The target, a metallophosphoesterase from Alphaproteobacteria: MTVFFTGDTHFGDHRTINIQKRPFASVAEMDTVLIERWNATVAPEDVVWHLGDVARRAADVPALLARLHGIKHLLRGNNDPDETAAATGWASVVDYAEIEVDGRRLVLCHYPFRSWNGQHKGALNLHGHSHGRLKPMPRQFDVGVDARDFAPVRLQQLLPPA

The starting binder, a nanobody: QLQLVESGGGLVQPGGSLRLSCAASGFTISSYSSAWVRQPHGKGLEYIATIEGDGGDTYYSDSVKGRFTISRDNAKNTLYLQMNSLKPEDTAMYYCARLWYEDGIRLGYKGQGTQVTVSS

Backbone model:
């Protein structure tokens, strides 16, 4: 069981190709690649924390979650309506979480923090929302697909090499 | 169904005051720690203040200490933020949040927010 992070998938959202300049010819190609890279990365028994902004249409979410590997937790973003949050397939849905992975305390929210609990003690802030455009800050990481080659990532992939 | 609804935001001049409210429904506000956080436009979230569920102890960030007061009215199931001596840098969307622990994990739920704009 491995823990992965992702965000800002925006399944079905053709606007991301124009606004975020995602390198796909169509929304259908984008969704296919997102699912393929997710399932190539995440095993069925793994855990995924999705840091929000799941899909353009809430009605698509149950079918998407059924196709995606892993036990899935949602941190709601500004584009996640109640219907997305209520979809079958989430292990939990919250706005904020503090978890521990590989001995590291993580502060998770769709939005980046300017300061966060445990920051001075080495806690990491993982977020989405910014689509790779936020100026980097120590121990703060955008895990959205625009910043992470359109695939879920492990904590070790965010940290500098040992 | 859990709901937090913030209100009381608006436009105010520097040096002015506002009182924000957060009406809680679907749970008892005094059973949980509650917090106010804010987000200036285009920037990250900033912690402001906490009131503990049990005992009612309060804590404040350095940026607001002495100017802001968090409180609650348990009979009305409502959280408050009294903001005095407002500055332009206090301009932000203000959210209230319910905080709790589940299996050693700290979790939070927030409302939709209310805008505060401090400008002449």

The site combines target strands, including Trp49 and Val94 to Ile99, with a loop from Tyr111 to Ser115. Binder residues 100 to 110 supply the strand contacts, while binder Leu45 meets the loop. Numbering is sequential along each chain, not by an antibody scheme. All structures and binding changes here are computed predictions, not experimental observations.

What happens when the binder changes tyrosine 32 to serine, arginine 106 to leucine and leucine 107 to phenylalanine? Predicted binding is improved, and this mutant becomes the parent sequence. Position 32 has no lasting target contact either way, and Leu106 keeps the backbone hydrogen bond to target Glu98. Phe107 rests against target Ser92 and Val94, where leucine met Val94 and Ala97. The ring may cover the strand better, but no single substitution can take the credit.

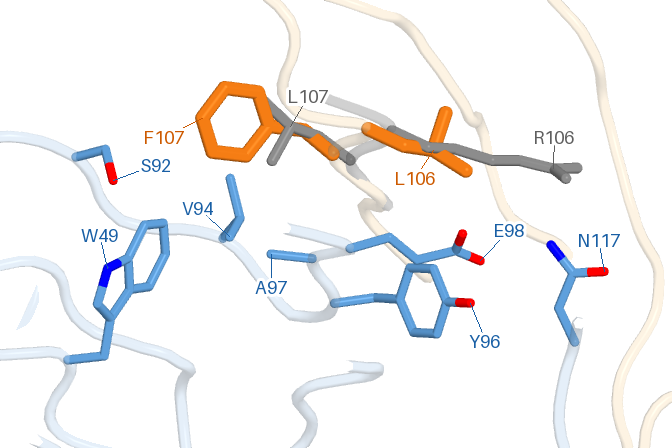
Leucine 107 to phenylalanine and arginine 106 to leucine near target Ser92, Val94 and Glu98, with old side chains gray, new ones orange and target residues blue. Each close-up shows one of several predicted models, with close polar atoms joined by dashes; the text goes by what most predictions agree on, which may be fewer bonds.

What about phenylalanine 107 to glutamate with glycine 108 to tyrosine? The pair is far inferior by the score. In the parent sequence, Phe107 touches target Val94, and Gly108 forms backbone hydrogen bonds with target Asp95 and Tyr96. The mutant cannot be placed reliably, perhaps because it puts charge on a nonpolar patch or crowds the paired backbones.

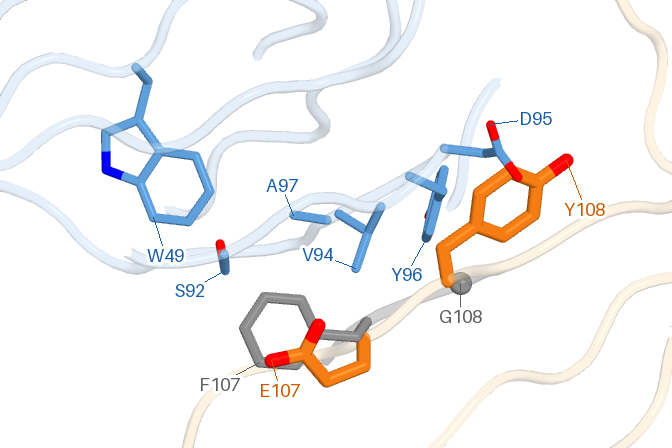
Glycine 108 to tyrosine and phenylalanine 107 to glutamate, overlaid on the parent pose near target Val94, Asp95 and Tyr96.

How does leucine 106 to isoleucine fare with glycine 108 to alanine? Predicted binding is greatly reduced. Both original residues hydrogen-bond to the target backbone, and the mutant's position is uncertain. Even shifted branching or an added methyl group may disturb that pairing.

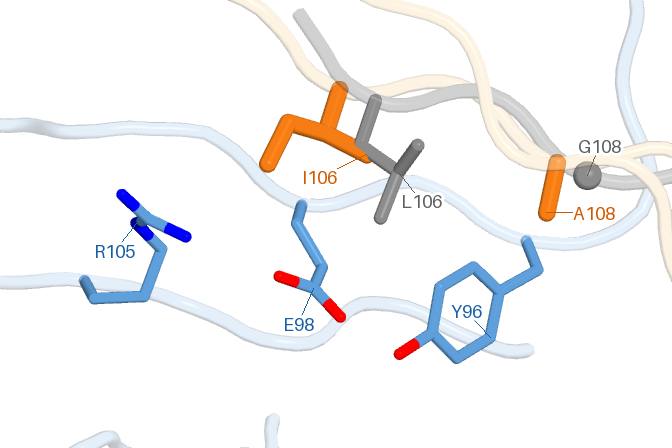
Glycine 108 to alanine and leucine 106 to isoleucine near target Tyr96 and Glu98.

What does tryptophan 100 to asparagine do? It is predicted to impair binding severely. Trp100 lies against target Val94, whereas the mutant yields no dependable arrangement. A small polar amide probably cannot replace the broad nonpolar face of the indole.

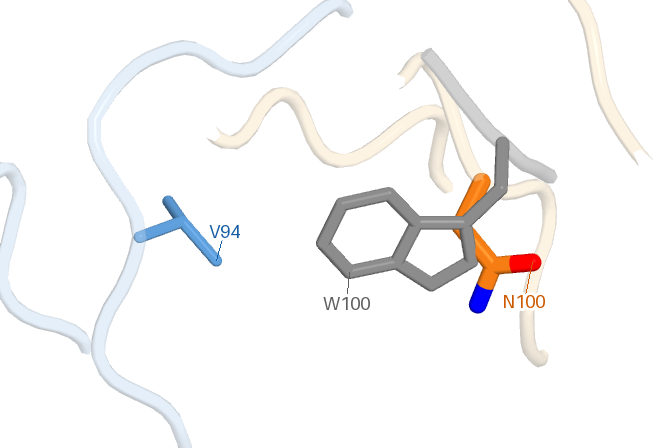
Tryptophan 100 to asparagine beside target Val94.

And phenylalanine 107 to methionine? Predicted binding is essentially unchanged, so Phe107 stays. Methionine keeps the contact with target Val94 but loses Ser92, while binder Glu46 gains a salt bridge to target Arg114. A flexible hydrophobic chain seems able to stand in for the ring.

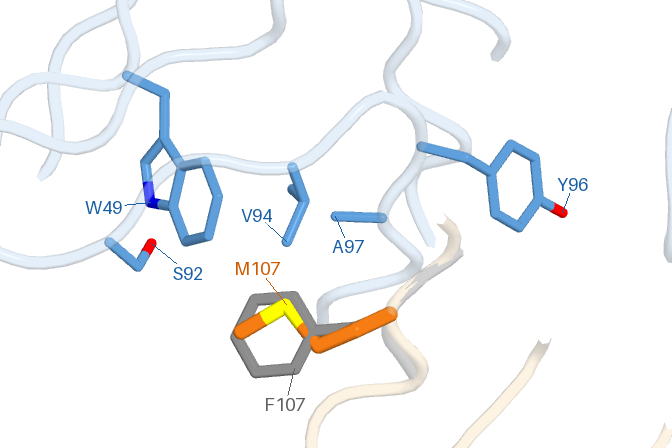
Phenylalanine 107 to methionine near target Ser92 and Val94.

What follows from glycine 104 to leucine with isoleucine 105 to leucine? By the score, this mutant is much inferior. Gly104 has no persistent target contact, while Ile105 nestles against target Trp49 and Ile99. With no trustworthy structure for the mutant, lost loop flexibility and a poorer side-chain fit both remain possible.

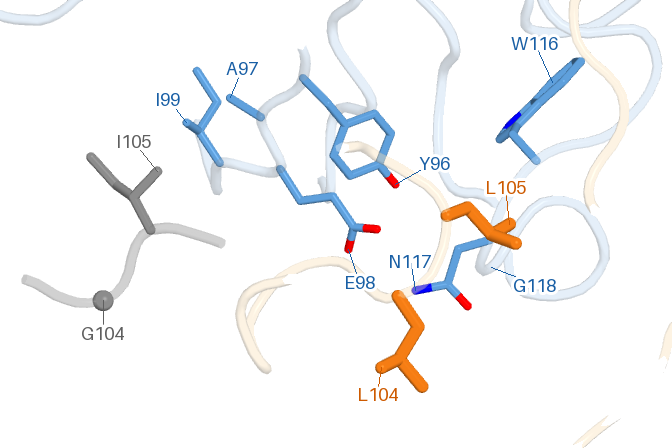
Isoleucine 105 to leucine and glycine 104 to leucine, overlaid on the parent pose near target Glu98 and Ile99.

How about isoleucine 105 to methionine with phenylalanine 107 to glycine? Predicted binding is sharply reduced. The original side chains together cover target Trp49, Ser92, Val94 and Ile99, and the new contacts cannot be assigned. Glycine removes nonpolar surface and loosens the backbone, though either substitution could be responsible.

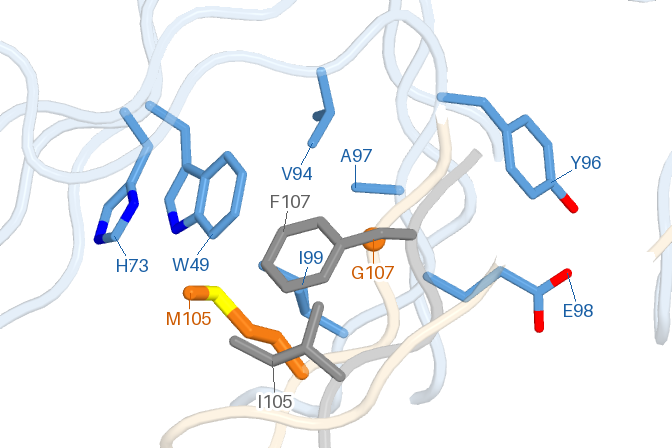
Isoleucine 105 to methionine and phenylalanine 107 to glycine near target Trp49, Val94 and Ile99.

What is the effect of glycine 108 to arginine? This substitution alone is predicted to impair binding greatly. The glycine's backbone bonds to target Asp95 and Tyr96 give way to an uncertain placement. Given the earlier tyrosine and alanine mutants, this close approach may leave no room for a side chain, or need a backbone shape that favors glycine.

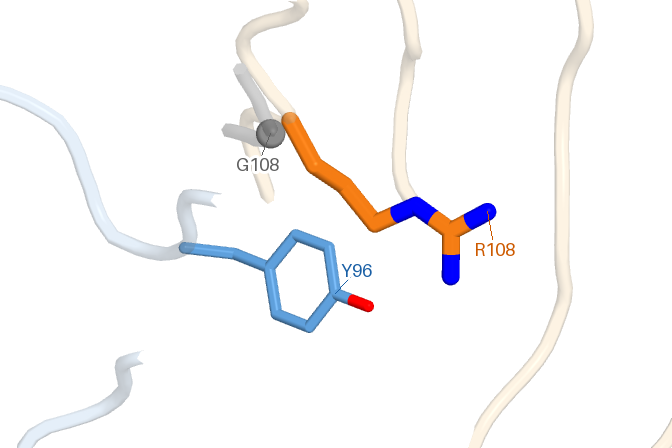
Glycine 108 to arginine, overlaid on the parent pose beside target Tyr96.

What comes of combining tryptophan 100 to methionine, isoleucine 105 to lysine and glycine 108 to glutamine? The combination is far inferior by the score. It alters the contacts with target Val94, Trp49 and Ile99 along with the backbone-bonded glycine, and no credible complex emerges. Losing Gly108 might be enough, and lysine's charge may also suit its nonpolar neighbors poorly.

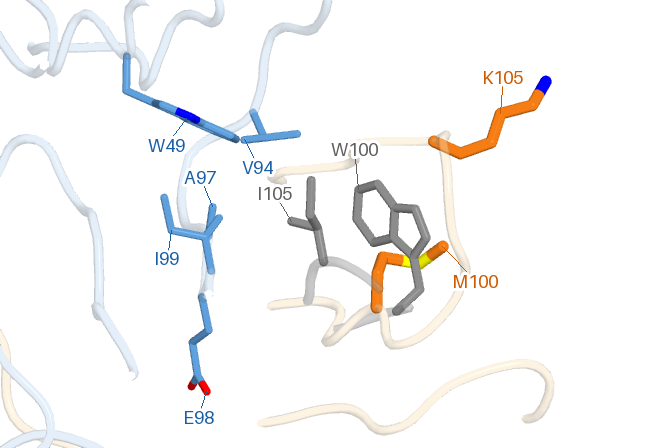
Isoleucine 105 to lysine and tryptophan 100 to methionine, overlaid on the parent pose near target Trp49, Val94 and Ile99.

What about serine 33 to glycine with isoleucine 105 to methionine? The mutant is superior by the score, and both substitutions join the parent sequence. Position 33 makes no stable target contact, before or after. Met105 still meets target Trp49 and Ile99, while binder Phe107 gains target Ala97 and binder Glu46 forms a salt bridge with target Arg114. Unbranched methionine may let the segment settle better, although Gly33 could contribute indirectly. The result also suggests that glycine at 107 caused the earlier Met105 mutant's decline.

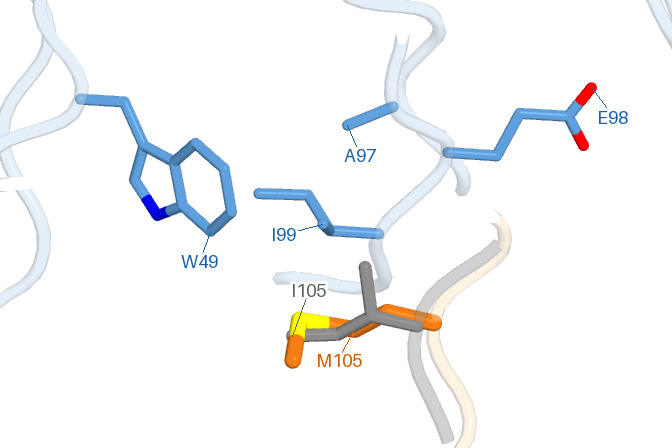
Isoleucine 105 to methionine near target Trp49 and Ile99.

How do leucine 106 to glutamine, glycine 108 to alanine and tyrosine 109 to arginine fare together? They are predicted to impair binding heavily. Leu106 and Gly108 supply backbone bonds in the parent sequence, while Tyr109 only grazes target Asp95. The mutant's binding mode is unresolved, which fits a need for Gly108 without clearing the other substitutions.

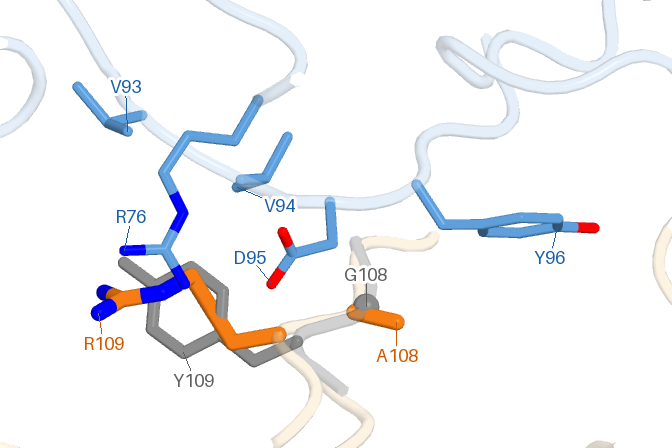
Glycine 108 to alanine and tyrosine 109 to arginine near target Val94, Asp95 and Tyr96.

What results from tryptophan 100 to proline, methionine 105 to lysine and tyrosine 109 to isoleucine? Predicted binding is strongly reduced. The side chains that met target Val94, Trp49 and Ile99 are replaced, and the mutant has no reliable placement. Loss of the indole, proline's rigid backbone and lysine's charge are all plausible causes.

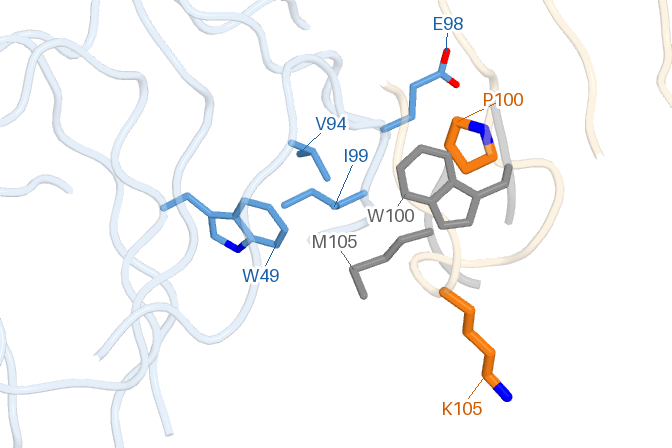
Methionine 105 to lysine and tryptophan 100 to proline, overlaid on the parent pose near target Trp49, Val94 and Ile99.

What does tyrosine 109 to valine do? It is predicted to improve binding and is carried forward. Where tyrosine only brushed target Asp95, valine sits against target Val94. Its compact, strand-favoring side chain probably extends the hydrophobic contact. The gain comes despite losing the salt bridge from binder Glu46 to target Arg114.

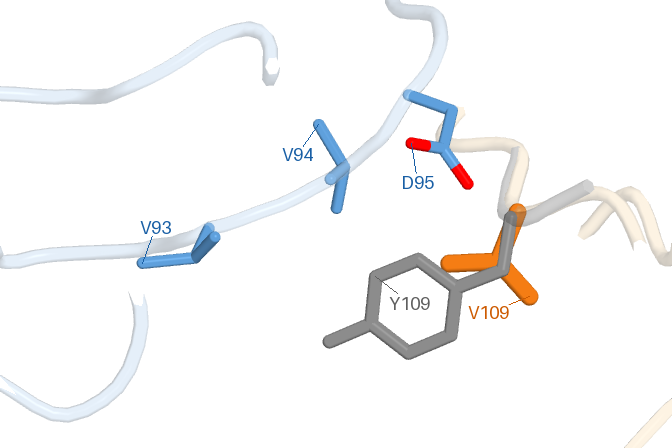
Tyrosine 109 to valine near target Val94 and Asp95.

And leucine 106 to serine with glycine 108 to glutamine? This pair is greatly inferior by the score. The original residues bond to the backbone of target Glu98, Asp95 and Tyr96, but the mutant's contacts are too uncertain to read. The outcome matches every other mutant lacking Gly108, so serine's own effect is unknown.

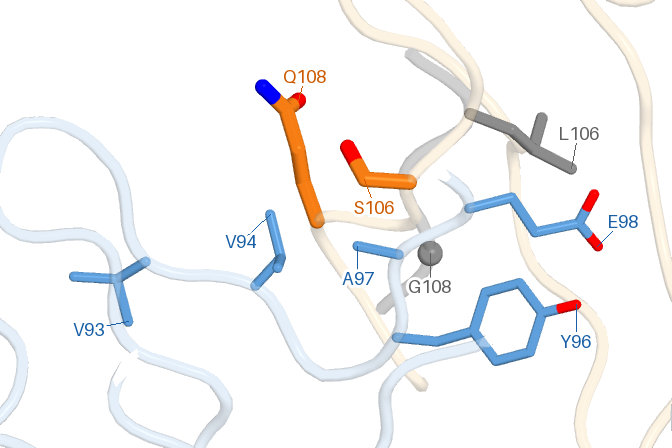
Leucine 106 to serine and glycine 108 to glutamine near target Tyr96 and Glu98.

How does leucine 106 to tyrosine fare? Predicted binding is reduced, and Leu106 stays. Tyrosine keeps both the backbone bond and the close contact with target Glu98, and binder Lys43 now touches target Arg114. These contacts do not explain the decline.

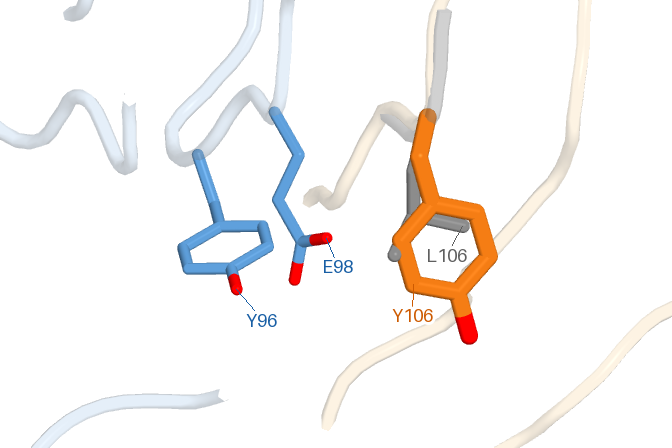
Leucine 106 to tyrosine near target Tyr96 and Glu98.

What happens with leucine 106 to threonine, phenylalanine 107 to valine and valine 109 to isoleucine? The mutant is inferior by the score and is not kept. Thr106 preserves the bond to target Glu98, but Val107 reaches only Val94, where phenylalanine now also spans target Trp49 and Ala97. Ile109 leaves Val94 and just skims target Asp95, and binder Trp100 loses Val94 too. Thinner hydrophobic coverage probably outweighs the return of binder Glu46's salt bridge.

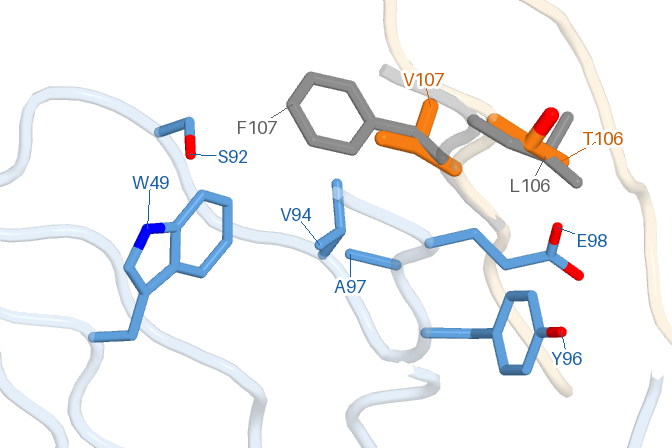
Phenylalanine 107 to valine and leucine 106 to threonine near target Trp49, Val94, Ala97 and Glu98.

The best design overall: QLQLVESGGGLVQPGGSLRLSCAASGFTISSSGSAWVRQPHGKGLEYIATIEGDGGDTYYSDSVKGRFTISRDNAKNTLYLQMNSLKPEDTAMYYCARLWYEDGMLFGVKGQGTQVTVSS

It carries Ser32, Gly33, Met105, Leu106, Phe107 and Val109. It is far superior to the start by the score, and its interface is predicted with moderate confidence.

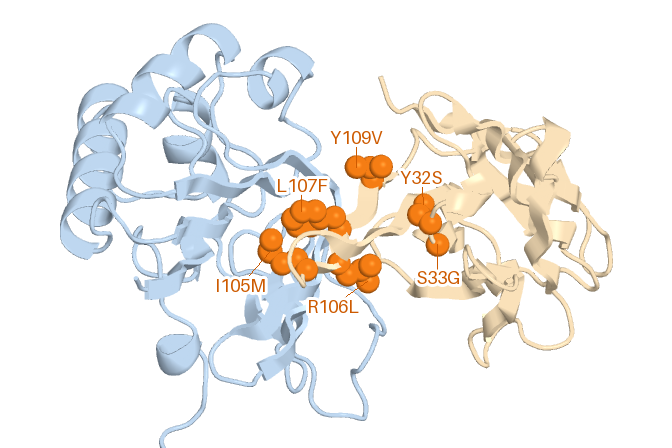
The whole final complex, with the target pale blue, the binder pale orange and side chains that differ from the start as orange spheres.

Against this target, the predictions favor backbone pairing flanked by hydrophobic side chains. Binder Leu106, Gly108 and Lys110 hydrogen-bond along target Asp95, Tyr96 and Glu98, with glycine strongly preferred at 108 and leucine preferred to tyrosine at 106. Around them, the favored binder residues are tryptophan at 100 and compact valine at 109 for target Val94, flexible methionine at 105 for target Trp49 and Ile99, and a large nonpolar residue, phenylalanine or methionine, at 107. Binder Leu45 on the target loop and Leu99 against target Tyr96 also make contact, but neither is varied. The predictions argue against any side chain at 108, small or polar residues at 100 and 107, and trading hydrophobic contact for the salt bridge to target Arg114. Lysine at 105 also looks unfavorable, though it appears only alongside other substitutions.